The target was the Syndetin C-terminal domain-containing protein from Rozella allomycis.

Target sequence: MDALVSAISASKYDLKEMGTDNSPFIDIAAKEFQSFFSKLNPLKKDYLVHKLYEQLGDCLSQIVSWCMVEGFSRIKKCTNEGRACMQLDANLLLATIEKLSERKYANHQIFVQEYIKAYYLQEHEVENWVKSHRTIYTIKQLSQLVQLLMQAIPSSNKKLRLKYQQVNF

Starting binder sequence: MKRKKKELKKLIKKKDRILEFLQNMIEALADSGDEETYKPLQESFEKFKREFHEIVEALKKKI

A model of the two together, with the target as the first chain:
Amino acid sequence: MDALVSAISASKYDLKEMGTDNSPFIDIAAKEFQSFFSKLNPLKKDYLVHKLYEQLGDCLSQIVSWCMVEGFSRIKKCTNEGRACMQLDANLLLATIEKLSERKYANHQIFVQEYIKAYYLQEHEVENWVKSHRTIYTIKQLSQLVQLLMQAIPSSNKKLRLKYQQVNF
Amino acid sequence: MKRKKKELKKLIKKKDRILEFLQNMIEALADSGDEETYKPLQESFEKFKREFHEIVEALKKKI
């Protein structure tokens, strides 16, 4: 549903303090995933059902990982506490799929977490990071990340902000 | 056997919801802009839909 991307992008990551609760979209999405897999669980010993578990997990993890990067890319305000919450939310949601499917999707974890970790990039690291990730994320996702990093720079530091505006995609 | 048949009927009733849920997520991604980036995801989902259908049909014959 387009609600997952919208729910992620509507999440509050401009926090001043770490909360103890997951973002609301996590609990909703995890409950829906659990519902899907629970219908398969009584039949799990059957080889065909086990194959369906694998395929559902693979497909769900792939789609959800892309939804998370897209949703995070739309975040306009993010603090360091917010970035930490993004990492926790992403790990929990993907780990839930892994637990339900009994499969690991390390590449999907890396895909999402590398995007979130880019919010910690220092100014001198940004150009090289974008260059090395040009084939992994969309140009829009990369440009929105750089714009968010730039907006964390005080507007009085026009020289530094100009460096971000001139990043090549 | 009778319990398996009951659970299979529950799965069949949920199949359309599962597929609709996944399709809606992909459509939201495609609407965000870069169709070329998300085309492989759509193709992967179409493959999954076919395999899901084939597995359900095989389970119907087995049970």

All structures and effects on binding described here came from computer prediction, not from experiment.

## Mutant 1: positions 17, 24 and 62

The starting binder, as the current lead, received methionine in place of Arg17, tyrosine in place of Asn24 and glutamate in place of Lys62. Arg17 had no steady contact, Asn24 touched the target's Met1, and Lys62 formed a salt bridge with its Asp46. The predicted interaction lost much of its strength, and no reliable pose emerged. Charge repulsion from the target's Asp46 may have contributed, although no change was tested alone.

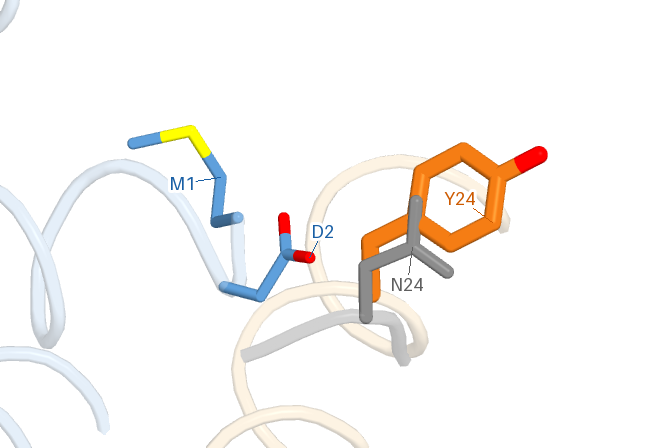
Tyrosine in place of Asn24 near Met1 and Asp2, with the old side chain gray, the new one orange and target residues blue. These views use one predicted model apiece and draw its polar contacts as dashes; some don't hold up in repeat predictions, and the text doesn't count them.

## Mutant 2: positions 22, 32 and 48

This mutant carried alanine in place of Leu22, aspartate in place of Ser32 and glutamate in place of Phe48. Leu22 lay against the target's Leu60 and Ile63, loop residue Ser32 grazed its Glu70, Arg74 and Lys140, and Phe48 covered its Leu52, Gln55, Leu56 and Cys59. The model suggested that these changes severely hindered recognition, leaving the pose uncertain. Together they probably removed hydrophobic packing and put charge against a nonpolar surface.

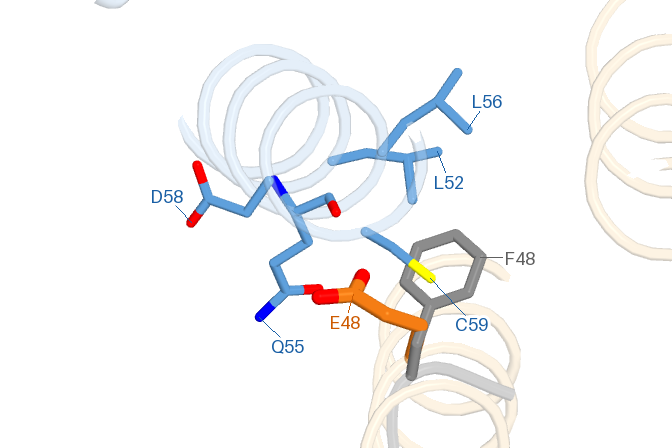
Glutamate in place of Phe48, overlaid on the earlier pose, near the target's Leu52, Gln55, Leu56 and Cys59.

## Mutant 3: position 38

Glutamate was put in place of Tyr38, which rested on the target's Trp66 and hydrogen-bonded to its Glu70 and Gln141. In silico, affinity fell sharply, and the binder could not be placed reliably. Glutamate presumably lost the aromatic packing and repelled the target's Glu70.

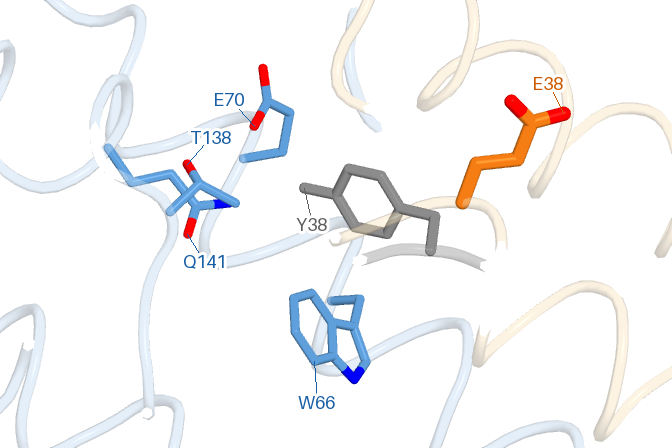
Glutamate in place of Tyr38 near the target's Trp66, Glu70 and Gln141.

## Mutant 4: position 41

Phenylalanine was put in place of Leu41, which nestled against the target's Gln62, Ile63 and Trp66. The predicted interaction was far weaker than the current lead's, with no dependable pose. The rigid ring was probably too bulky for this site.

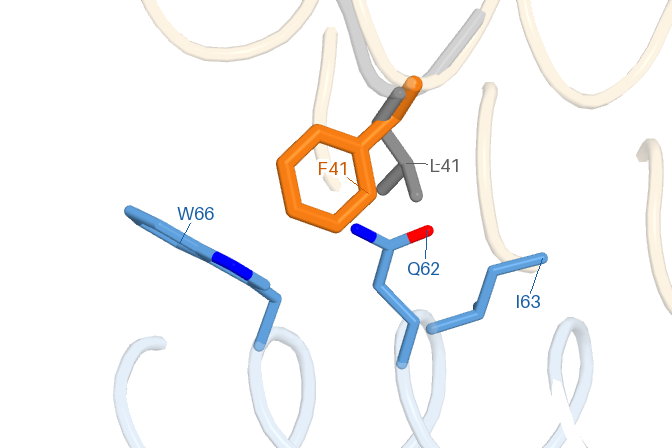
Phenylalanine in place of Leu41 near the target's Gln62, Ile63 and Trp66.

## Mutant 5: position 59

Asparagine was put in place of Leu59, which met the target's Leu48 and Val49 from late in the second helix. The model suggested that this greatly hindered recognition. Asn59 made no steady contact, and the binder's Tyr38 lost its bond to the target's Glu70. A small polar amide apparently could not cover the hydrophobic patch.

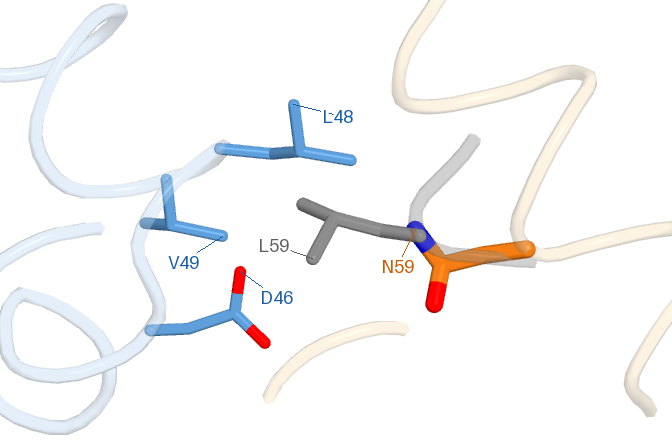
Asparagine in place of Leu59 near the target's Asp46, Leu48 and Val49.

## Mutant 6: positions 18, 25 and 59

The changes were methionine in place of Ile18, phenylalanine in place of Met25 and arginine in place of Leu59. Ile18 touched the target's Phe36, Met25 its Leu4, Ile63 and Cys67, and Leu59 its Leu48 and Val49. Computed affinity dropped steeply, and no convincing pose remained. Crowding at 25 or charge at 59 were plausible but inseparable causes.

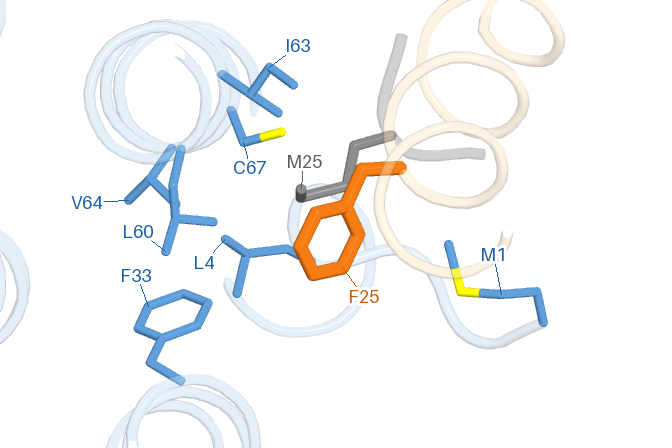
Phenylalanine in place of Met25 near the target's Leu4, Ile63 and Cys67.

## Mutant 7: position 59

Tyrosine was put in place of Leu59, the neighbor of the target's Leu48 and Val49. The predicted interaction gained greatly in strength, and this mutant became the current lead. Tyr59 left Leu48, kept Val49 and reached the target's Leu43 and Asp46, while the binder's Leu11 and Lys14 gained contacts on the first helix. The longer aromatic side chain probably spanned this partly polar site better.

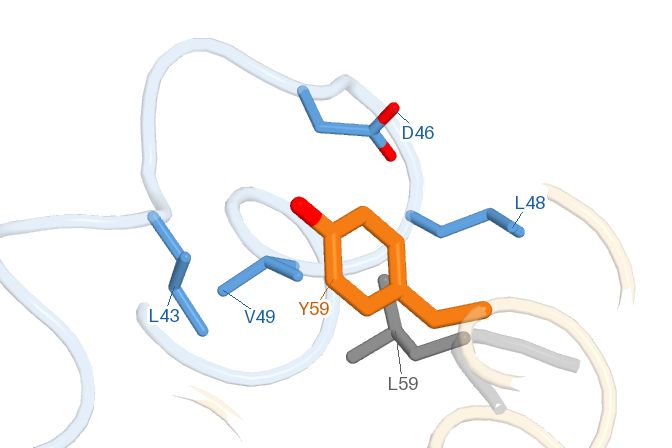
Tyrosine in place of Leu59 near the target's Leu43, Asp46, Leu48 and Val49.

## Mutant 8: position 18

Valine was put in place of Ile18, which leaned on the target's Phe36. The model suggested that this hindered recognition. Val18 still touched Phe36, but the binder's Leu11 lost the target's Lys39. The shorter side chain may have packed less snugly.

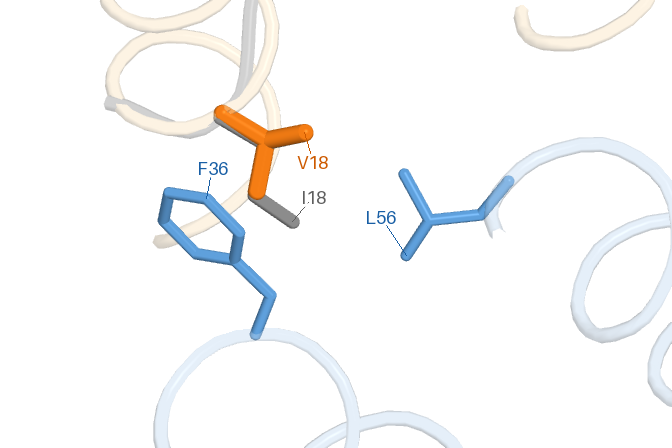
Valine in place of Ile18 near the target's Phe36 and Leu56.

## Mutant 9: positions 7, 29 and 59

This mutant had leucine in place of Glu7, tyrosine in place of Leu29 and phenylalanine in place of Tyr59. Glu7 touched the target's Pro42 and Leu43, Leu29 its Trp66, Cys67 and Glu70, and Tyr59 its Leu43, Asp46 and Val49. In silico, affinity fell markedly. All these contacts survived, and Tyr29 added the target's Val5 and hydrogen bonds to its backbone at Trp66 and Cys67. However, the binder's Tyr38 left Trp66 and its Phe21 left the target's Phe36, suggesting that the combination disturbed existing packing.

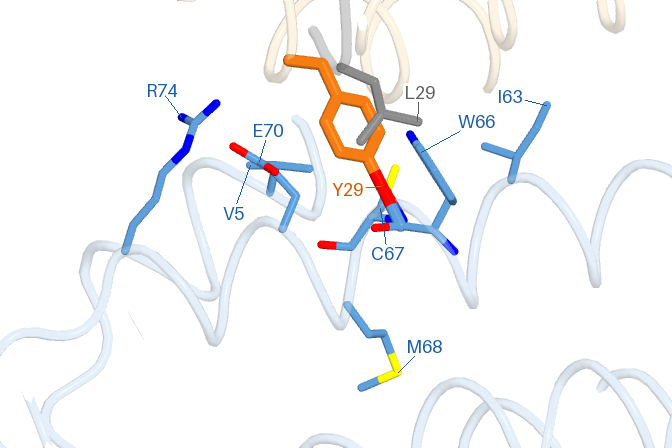
Tyrosine in place of Leu29 near the target's Val5, Trp66, Cys67 and Glu70.

## Mutant 10: position 25

Leucine was put in place of Met25, which in the current lead reached the target's Leu4, Ile63, Val64 and Cys67. The predicted interaction kept about the same strength, and methionine was retained. Leu25 held only Ile63 and Cys67, which perhaps sufficed, while the binder's Ser32 gained a hydrogen bond to the target's Glu70.

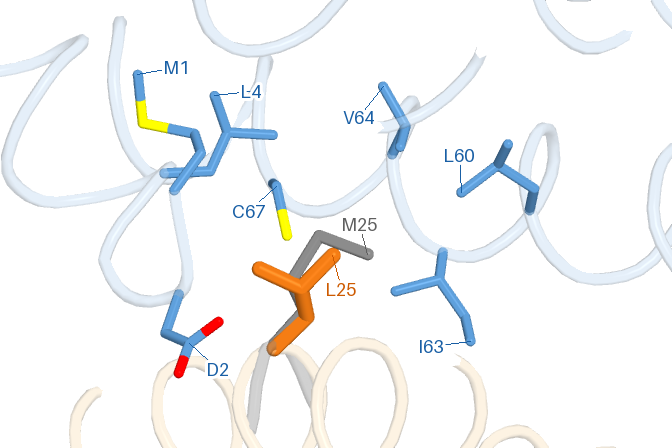
Leucine in place of Met25 near the target's Leu4, Ile63, Val64 and Cys67.

## Mutant 11: position 51

Alanine was put in place of Glu51, which hydrogen-bonded to the target's Gln55. The model suggested that this badly hindered recognition, and gave no trustworthy pose. A methyl group could neither form that bond nor offer much packing instead, a likely reason for the loss.

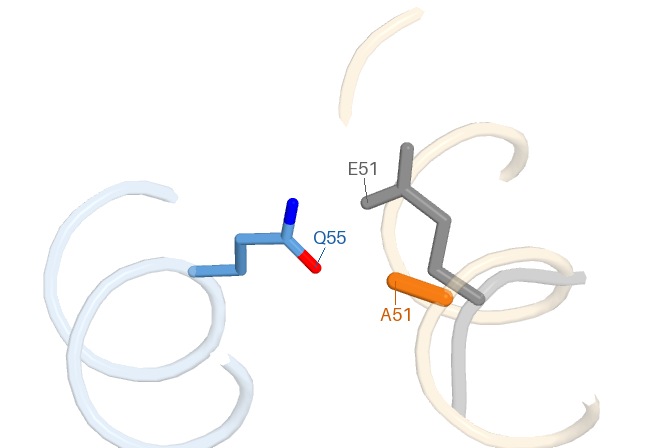
Alanine in place of Glu51 near the target's Gln55.

## Mutant 12: position 55

Valine was put in place of Ile55, which sat against the target's Leu48, Lys51 and Leu52. In silico, affinity was essentially unaltered, and isoleucine stayed. Val55 exchanged the target's Lys51 for Val49 while keeping both leucines, apparently preserving the hydrophobic fit.

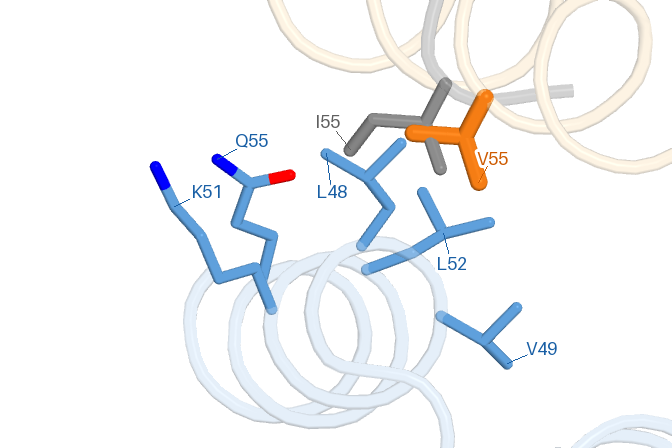
Valine in place of Ile55 near the target's Leu48, Val49, Lys51 and Leu52.

## Mutant 13: positions 21, 37 and 51

The changes were tyrosine in place of Phe21, proline in place of Thr37 and aspartate in place of Glu51. Phe21 touched the target's Glu32, Phe33 and Phe36, Thr37 touched its Thr138, and Glu51 bonded to its Gln55. The predicted interaction gained strength, and all three changes entered the current lead.

Those contacts persisted, and Tyr21 added the target's Met1. The backbone of the binder's Ala28 and Leu29 gained hydrogen bonds to the target's Arg74, although its Tyr38 lost the bond to the target's Gln141. Proline near the start of the second helix may have steadied the adjoining loop, but no single change could be credited.

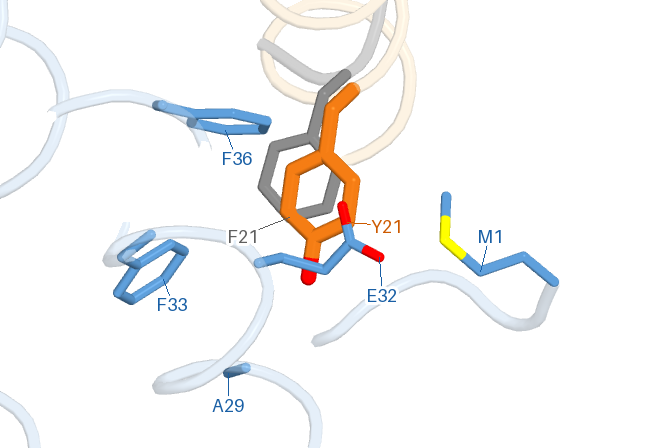
Tyrosine in place of Phe21 near the target's Met1, Glu32, Phe33 and Phe36.

## Mutant 14: positions 19, 26 and 51

This mutant had phenylalanine in place of Leu19 and leucine in place of both Ile26 and Asp51. Leu19 had no steady contact, Ile26 touched the target's Ile63, and Asp51 bonded to its Gln55. The model suggested that the combination hindered recognition. Phe19 stayed clear of the target and Leu26 kept Ile63, but Leu51 merely rested against Gln55. The binder's Leu22 also lost the target's Leu60 and Ile63, so both polar and nonpolar losses may have mattered.

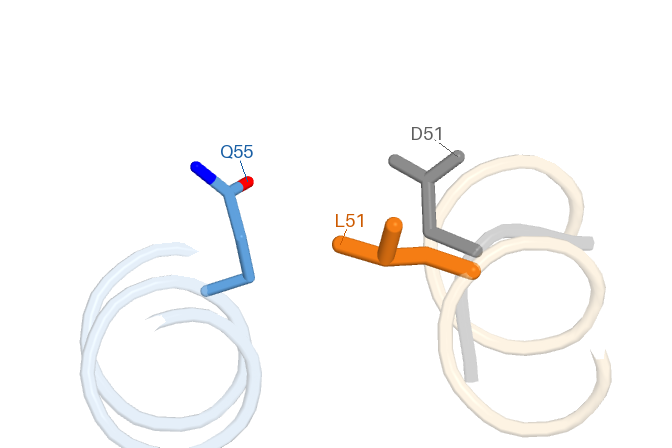
Leucine in place of Asp51 near the target's Gln55.

## Mutant 15: position 51

Leucine in place of Asp51, the hydrogen-bond partner of the target's Gln55, was next tried alone. Computed affinity fell below the current lead's. Leu51 lay against the target's Lys51, Leu52 and Gln55, and the distant backbone bonds to its Arg74 disappeared. Packing seemingly compensated only in part for the hydrogen bond, which fitted the larger predicted loss with alanine.

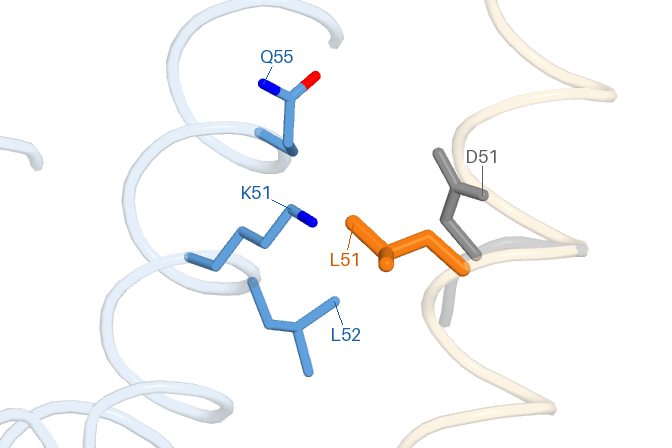
Leucine in place of Asp51 near the target's Lys51, Leu52 and Gln55.

## Mutant 16: positions 5, 34 and 58

The changes were glutamate in place of Lys5, leucine in place of Asp34 and lysine in place of Ala58. Lys5 and Asp34 had no steady contacts, and Ala58 just brushed the target's Leu48. The predicted interaction weakened greatly. Of the new residues, only Lys58 touched the target, at Leu48, and the backbone bonds to the target's Arg74 vanished. Leu34 may have altered the binder's loop, but the contacts did not explain so large an effect.

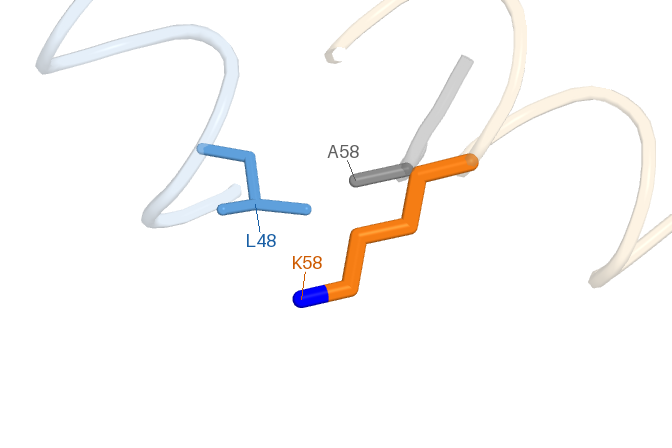
Lysine in place of Ala58 near the target's Leu48.

## Mutant 17: positions 11, 37 and 52

This mutant carried isoleucine in place of Leu11, aspartate in place of Pro37 and methionine in place of Phe52. Leu11 touched the target's Lys39 and Leu40, Pro37 its Thr138, and Phe52 its Leu52. The model suggested that these changes hindered recognition. Asp37 kept its contact and Met52 added the target's Gln55 and Leu56, but Ile11 moved to its Val49. The binder's Lys14 and Arg17 lost polar bonds to the target's Ser35 and Glu32, hinting that the first helix had shifted.

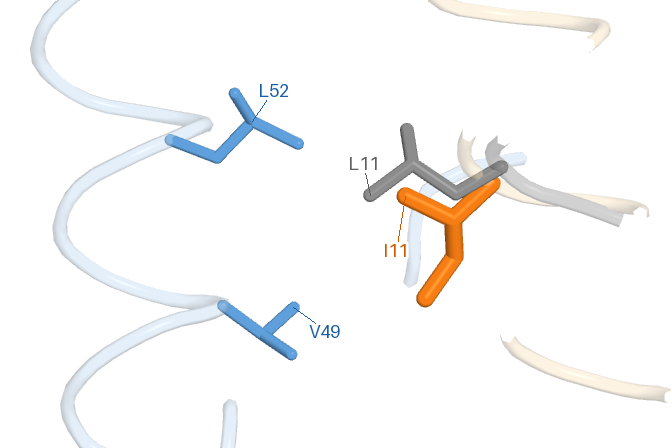
Isoleucine in place of Leu11, with the old binder overlaid on the new pose, near the target's Val49 and Leu52.

## The resulting design

Mutant 13, carrying Tyr21, Pro37, Asp51 and Tyr59, was the best overall, with a confidently modelled interface and predicted binding far stronger than at the start.

Final binder sequence: MKRKKKELKKLIKKKDRILEYLQNMIEALADSGDEEPYKPLQESFEKFKRDFHEIVEAYKKKI

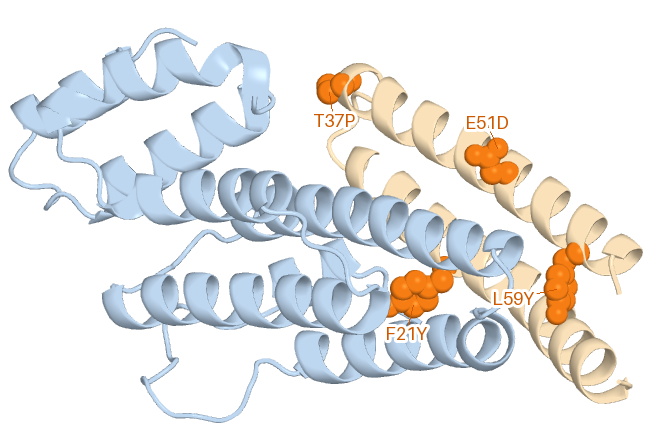
The final complex, with the target pale blue, the binder pale orange and side chains that differ from the start as orange spheres.

The predictions favored two helices laying closely fitted hydrophobic side chains along the target. On the binder, these included isoleucine rather than valine at 18, an aromatic ring at 21, leucines at 22, 29 and 41, and phenylalanine at 48. Positions 25 and 55 tolerated similar nonpolar residues. Tyrosine suited 38, beside the target's Trp66 and Glu70, and gave the clearest gain at 59, beside its Leu43, Asp46 and Val49. Among polar contacts, the model favored an acidic hydrogen-bond acceptor at 51 for the target's Gln55, and the best design also paired with its Glu32, Asp46 and Arg74.

The predictions argued against glutamate at binder position 38, phenylalanine at 41, asparagine at 59, and alanine or leucine at 51. Acidic residues at 48 and 62 and a larger ring at 25 or 29 also looked risky, though they were tested only in combinations.